A nanobody and its variants against a bacterial SnoaL-like protein

The starting design was a nanobody of 119 residues, modelled with all three of its CDR loops against a bacterial SnoaL-like domain-containing protein. All structures and binding outcomes described here were computed, not measured.

Target sequence: MTSKTPAAEPNDLGKYFIERANAGDVDGLVALYEPDAVLAFPPGNLATGHAEIREVYEQFLAAAPVLTPGRQHPVLVSNDLALTASTLTTGEVAVEIARRQPDGTWLWTLDQPVLIP

Starting nanobody: EVQLVESGGGLVKPGGSLRLSCAASGFILYFYVMAWFRQAPGKEREFVSKIEIQEPPEYADSVKGRFTISRDNAKNSLYLQMNSLRAEDTAVYYCARQKGARSPDDYIWGQGTLVTVSS

A model of the two together, with the target as the first chain:
Amino acid sequence: MTSKTPAAEPNDLGKYFIERANAGDVDGLVALYEPDAVLAFPPGNLATGHAEIREVYEQFLAAAPVLTPGRQHPVLVSNDLALTASTLTTGEVAVEIARRQPDGTWLWTLDQPVLIP
Amino acid sequence: EVQLVESGGGLVKPGGSLRLSCAASGFILYFYVMAWFRQAPGKEREFVSKIEIQEPPEYADSVKGRFTISRDNAKNSLYLQMNSLRAEDTAVYYCARQKGARSPDDYIWGQGTLVTVSS
Repeated sequence: MTSKTPAAEPNDLGKYFIERANAGDVDGLVALYEPDAVLAFPPGNLATGHAEIREVYEQFLAAAPVLTPGRQHPVLVSNDLALTASTLTTGEVAVEIARRQPDGTWLWTLDQPVLIP
Repeated sequence: EVQLVESGGGLVKPGGSLRLSCAASGFILYFYVMAWFRQAPGKEREFVSKIEIQEPPEYADSVKGRFTISRDNAKNSLYLQMNSLRAEDTAVYYCARQKGARSPDDYIWGQGTLVTVSS
């Protein structure tokens, strides 16, 4: 089943990402992003928009990854933008920009999940 | 059409070094558990090293500290740097990709590259 629960707070996005990735839910992962979002994943690749982001995550989930939740850093919010960041159990840092939507929920517009490769 | 093509094997004296390469095609290497195995004459294939997303590399005890697994995402390639080689490292070395989560003990294999450590 695809999870489509919208993010009420910016840090819900990272939590839903881990849950949906571990559940193999590609539709749920794409739903975390604005239609024109840019994803830098895997290292060295840029995916722009839902179609390209879906292709990346289809291949990512085909490998059946098991993701461990990391430590979420305090969110920095200014107007309709939020900087979200997590330090993964391996020490890697993921950083994203989320944007507040008209309905008050949040979506990622920029995503750099492997800031330091 | 998943392919793994090893190269870099050869004859080297004890104490020497070799770097093995594995060119992957048909899949994005970064997303998979990738491994090196080896098979010495008359022995079973044994684990050497593996690398995967979000985990530190793992090594067999017999090679720890001497071998280093790495990958180059731009070249979609896996490497094994082998230092301080010993006669017991003589084997055919295989690049391997885990088939998937539902078959964690199954691998797709390359053809292998021979490493001979001899005086």

Numbering runs sequentially along each chain and follows no antibody scheme. From CDR1, Ile28, Tyr30, Phe31 and Tyr32 covered a target surface formed by Phe41, Pro42, Pro43 and the helical residues Gln59, Phe60 and Ala63. Gln54 of CDR2 met target Leu88, and Ala101 of CDR3 met target Ala64. Each mutant was compared with the parent sequence, meaning the best design at that point.

The replacement I28S removed a CDR1 isoleucine that lay against target Gln59. The mutant was expected to bind far more weakly than the parent sequence. It could not be placed reliably on the target, perhaps because a small, polar serine offered little surface to the glutamine's methylene groups.

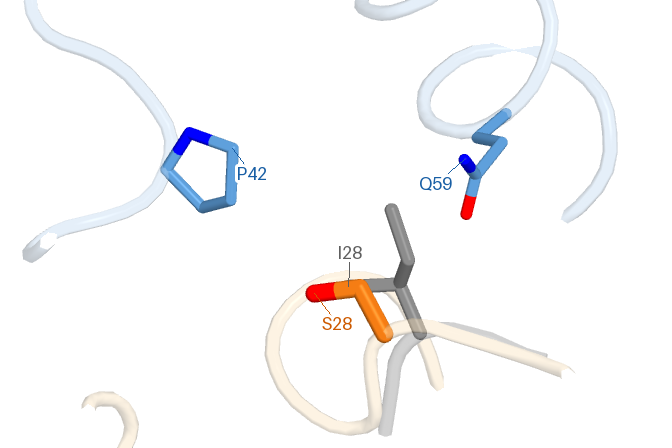
I28S beside target Pro42 and Gln59, with the old side chain gray, the new one orange and target residues blue. Throughout, dashed lines are the polar contacts of just the one model drawn; only those that persist from model to model count as bonds in the text.

Binder Tyr30, which covered target Phe41, Pro42 and Pro43, was examined through Y30V. In silico, this looked like a large step down. No dependable pose emerged. Aromatic rings stack well against prolines, and valine was probably too short to span this patch.

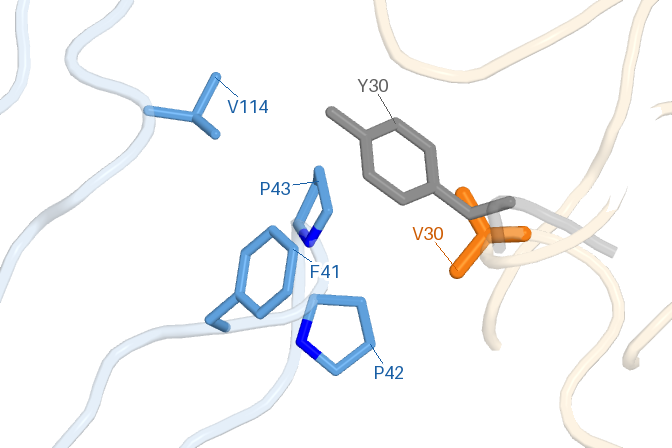
Y30V with target Phe41, Pro42, Pro43 and Val114.

In Y32V, the CDR1 tyrosine resting on target Ala63 became valine. The predicted outcome for binding was a decline. The mutant's position was uncertain, but a shorter side chain may have failed to reach the helix.

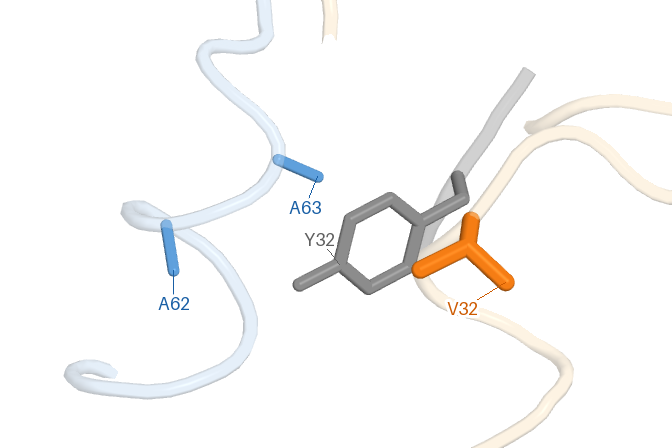
Y32V near target Ala62 and Ala63.

Q54G deleted the CDR2 side chain that touched Leu88 on a target strand. It produced looser computed binding than the parent sequence. The model settled on no clear arrangement, and either lost packing or added loop flexibility could have contributed.

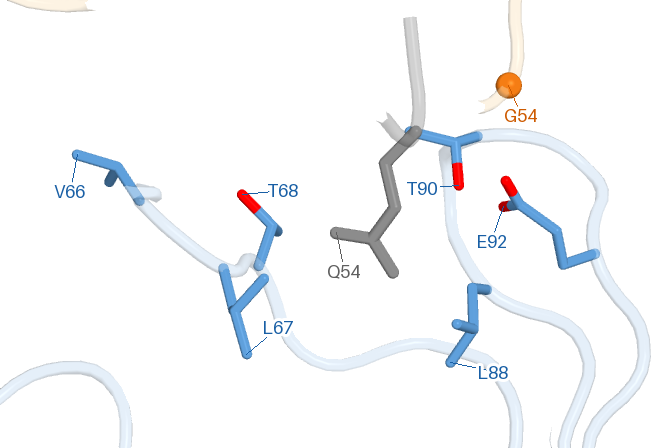
Q54G with target residues including Leu67, Thr68 and Leu88.

F31N altered the CDR1 ring lodged among target Phe41, Pro42, Gln59 and Phe60. Much weaker binding was expected of this mutant. Its placement was unreliable, and a small polar amide was presumably a poor partner for so hydrophobic a site.

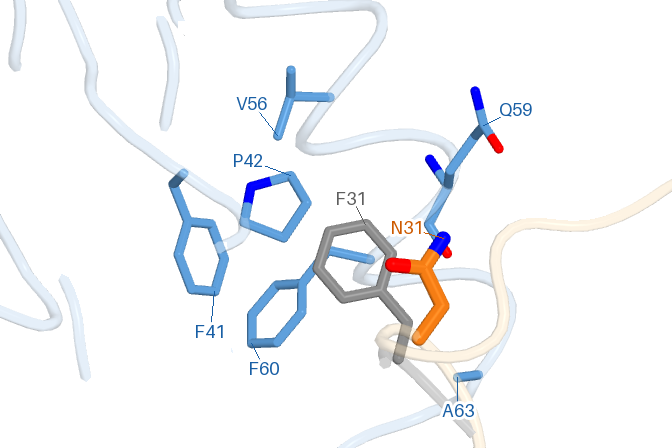
F31N laid onto the parent's pose, near target Phe41, Pro42, Gln59 and Phe60.

E55S replaced a CDR2 glutamate that only grazed target Thr90. By calculation it appeared to be a better binder, and it became the parent sequence. Serine made equally little contact, but neighbouring Gln54 gained a hydrogen bond to the backbone of target Thr68. The benefit may therefore have been indirect, with a smaller, uncharged residue letting the loop settle.

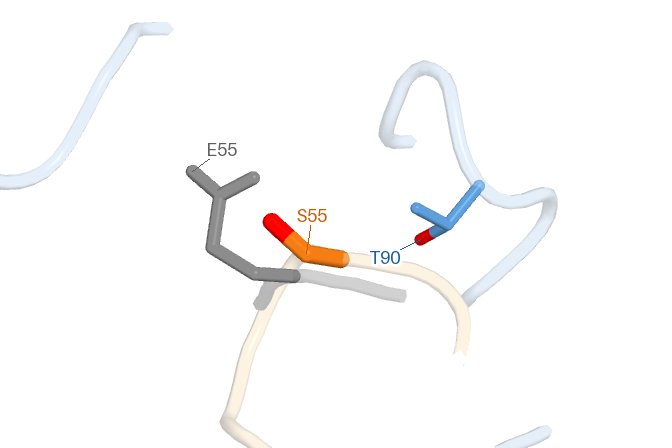
E55S beside target Thr90.

On this background, F31L put leucine where the binder's ring had met target Phe41, Pro42, Gln59 and Phe60. The result was a steep decline in predicted binding. No trustworthy pose was found. Hydrophobicity alone seemed insufficient, suggesting that the ring's size and flat shape mattered.

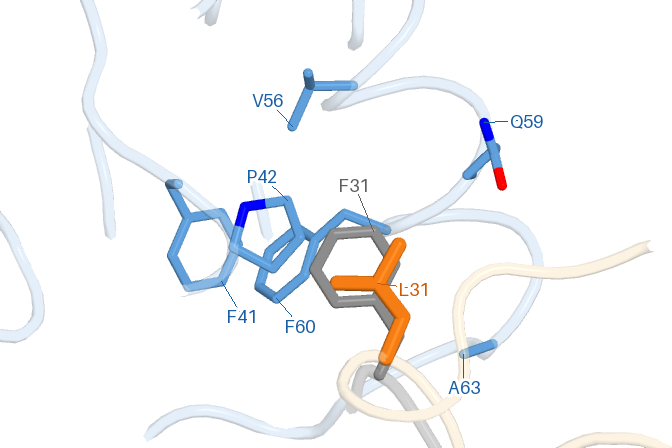
F31L among target Phe41, Pro42, Gln59 and Phe60.

Binder Gln54 now lay against target Leu67 and Leu88 while bonding to the Thr68 backbone. The replacement Q54D gave far looser binding in the model. The complex was poorly defined. Aspartate, being shorter and lacking a side-chain donor, probably could not keep the bond, and it would have brought charge close to the leucines.

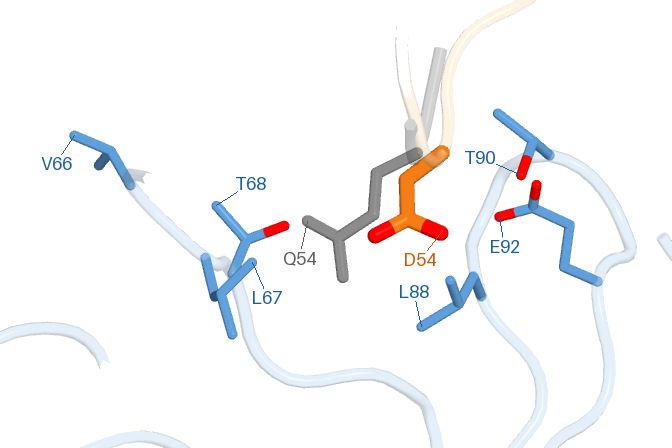
Q54D laid onto the parent's pose, near target Leu67, Thr68 and Leu88.

F31E introduced glutamate at the CDR1 position facing target Phe41, Pro42, Gln59 and Phe60. The mutant was predicted to hold the target much less tightly than the parent sequence. It adopted no convincing pose, consistent with losing the ring and with the cost of burying a carboxylate.

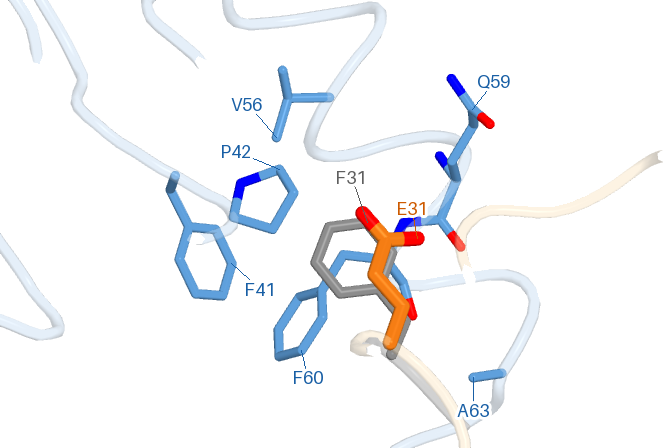
F31E laid onto the parent's pose, near target Phe41, Pro42, Gln59 and Phe60.

P56G exchanged a CDR2 proline that leaned on Thr90 in a target loop. Computationally, this looked like a downgrade. Glycine scarcely reached the threonine, and the absence of a side chain may have left the binder's loop too mobile.

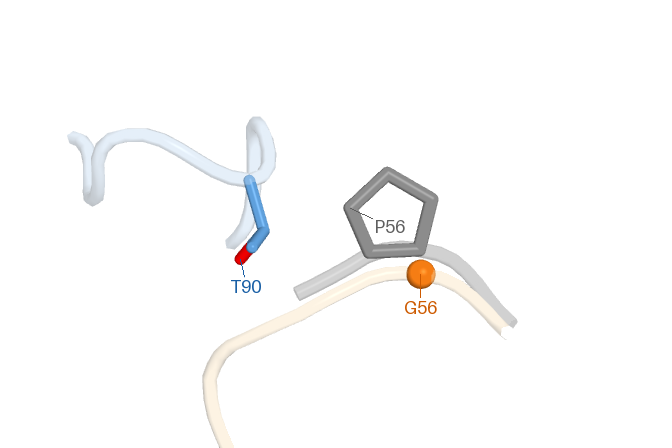
P56G beside target Thr90.

With I28L, the binder isoleucine against target Gln59 was swapped for its isomer. Predicted binding fell sharply, and the mutant's contacts could not be assigned with confidence. Since serine and leucine both fared badly, the position seemed to depend on isoleucine's particular shape, branched close to the backbone.

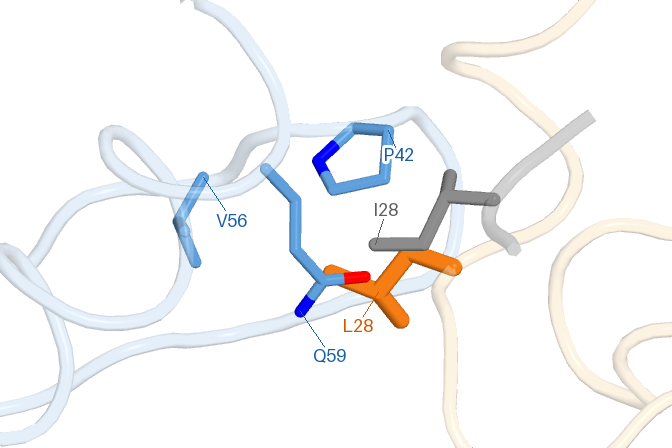
I28L with target Pro42, Val56 and Gln59.

G100T added a side chain in CDR3, where glycine had only brushed target Ala63. It produced far tighter modelled binding and joined E55S in the parent sequence. Threonine nestled against target Ala63 and Ala64. Binder Arg102 also gained packing against Ala64 and hydrogen bonds to the backbone of target Ala64 and Pro65. The threonine probably both filled a gap and steadied CDR3 in a shape that presented the arginine.

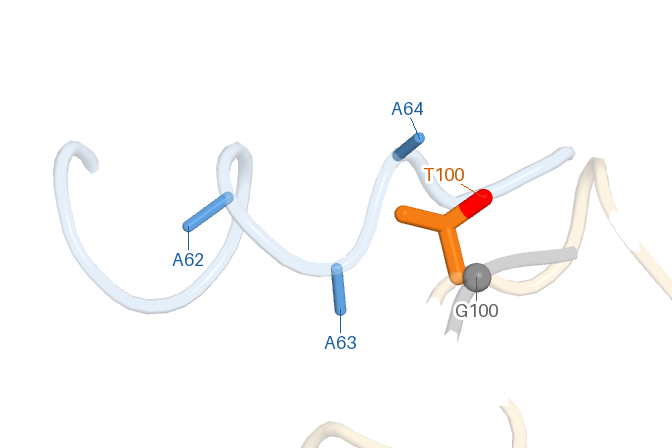
G100T with target Ala62, Ala63 and Ala64.

R102T replaced that arginine, which in the new parent sequence bonded to the backbone of target Asn22, Ala64 and Pro65 and lay along Ala64 and Val66. The mutant was expected to bind far more weakly. Threonine kept no stable contact with the target, presumably lacking the reach and multiple donors that suit arginine to backbone carbonyls.

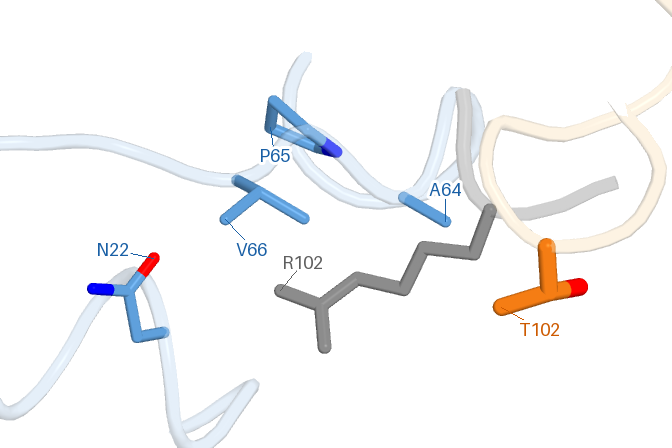
R102T with target Asn22, Ala64, Pro65 and Val66.

Q54G was made again, now in a parent sequence whose glutamine touched target Leu67 and bonded to the Thr68 backbone. In silico, it looked like a poorer binder. The glycine backbone formed hydrogen bonds to target Thr90 and Glu92, while binder Ile53 lost contact with target Phe60. CDR2 apparently shifted, and the new bonds did not seem to repay the losses.

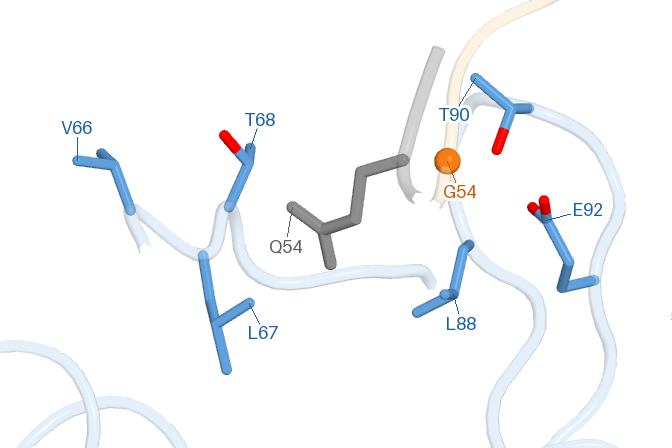
Q54G with target residues including Leu67, Thr68, Thr90 and Glu92.

A101M lengthened a CDR3 residue whose backbone was hydrogen-bonded to that of target Ala63. The computed outcome was a decline in binding. The bond survived, methionine reached target Pro65, and binder Asn73 gained contact with target Pro43. These added contacts did not explain the result.

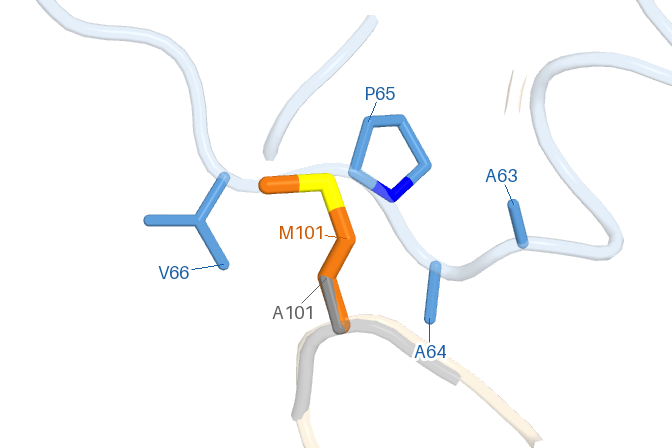
A101M with target Ala63, Ala64, Pro65 and Val66.

F31T substituted threonine for the CDR1 ring against target Phe41, Pro42, Gln59 and Phe60. It gave much looser predicted binding than the parent sequence. Threonine still touched both phenylalanines but no longer Pro42 or Gln59. Like the other replacements here, it suggested that a full aromatic ring was needed to fill the site.

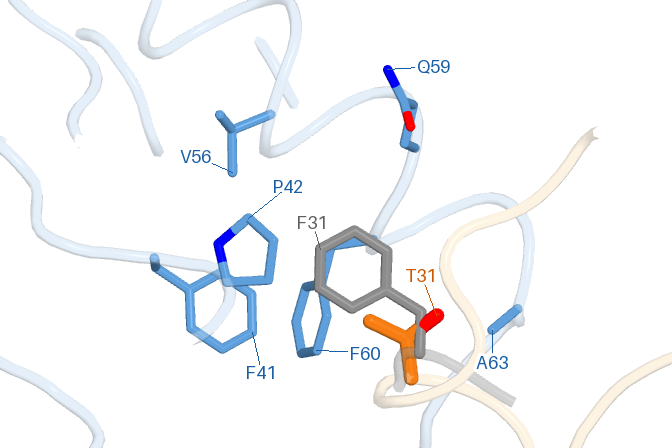
F31T among target Phe41, Pro42, Gln59 and Phe60.

P56L replaced the CDR2 proline, by now only in glancing contact with target Thr90. The mutant was expected to bind more tightly, and the replacement was carried forward. Leucine also hardly touched Thr90, so the contacts offered no explanation. Given the result with glycine, side-chain bulk may have helped shape the loop.

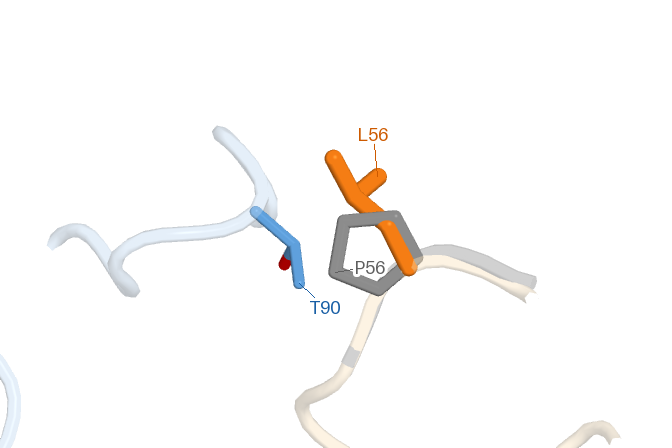
P56L beside target Thr90.

Q54N shortened the binder glutamine that rested on target Leu67 and Leu88 and bonded to the Thr68 backbone. The calculation pointed to a weaker binder. Asparagine retained only the Leu67 contact, suggesting that the amide needed glutamine's extra methylene to reach its partner.

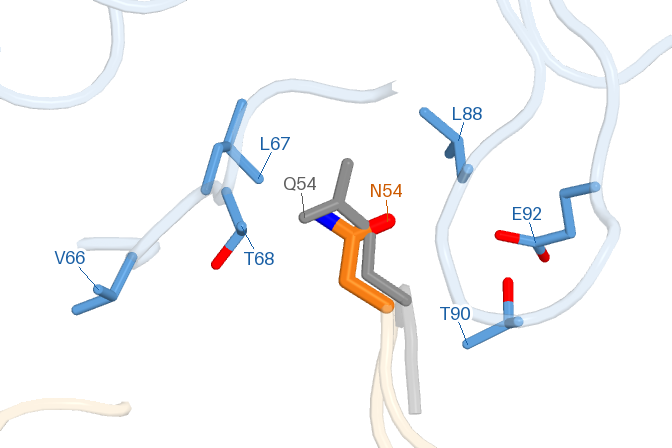
Q54N with target residues including Leu67, Thr68 and Leu88.

The best design overall carried E55S, G100T and P56L. It was predicted to bind far better than the starting design, and its interface was modelled with confidence.

Final nanobody: EVQLVESGGGLVKPGGSLRLSCAASGFILYFYVMAWFRQAPGKEREFVSKIEIQSLPEYADSVKGRFTISRDNAKNSLYLQMNSLRAEDTAVYYCARQKTARSPDDYIWGQGTLVTVSS

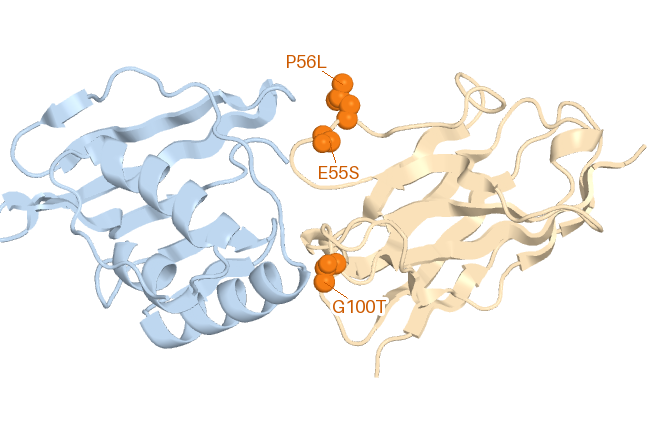
The whole final complex, with the target pale blue, the binder pale orange and the side chains from E55S, P56L and G100T as orange spheres.

Against this target, the predictions favored a closely fitted, largely nonpolar CDR1: isoleucine at 28 against target Gln59, tyrosine at 30 over Phe41 and the adjoining prolines, phenylalanine at 31 against Phe41 and Phe60 and, less critically, tyrosine at 32 on Ala63. In CDR2 they favored glutamine at 54, long enough to reach the backbone of target Thr68, with serine at 55 and leucine at 56 probably acting indirectly. In CDR3 they favored threonine at 100 against the target's alanines, alanine at 101, and arginine at 102 bonding to the target backbone. They argued against trading the CDR1 rings for smaller or polar groups, altering the branching at 28, shortening the side chains at 54 or 102, and placing glycine at 56 or methionine at 101.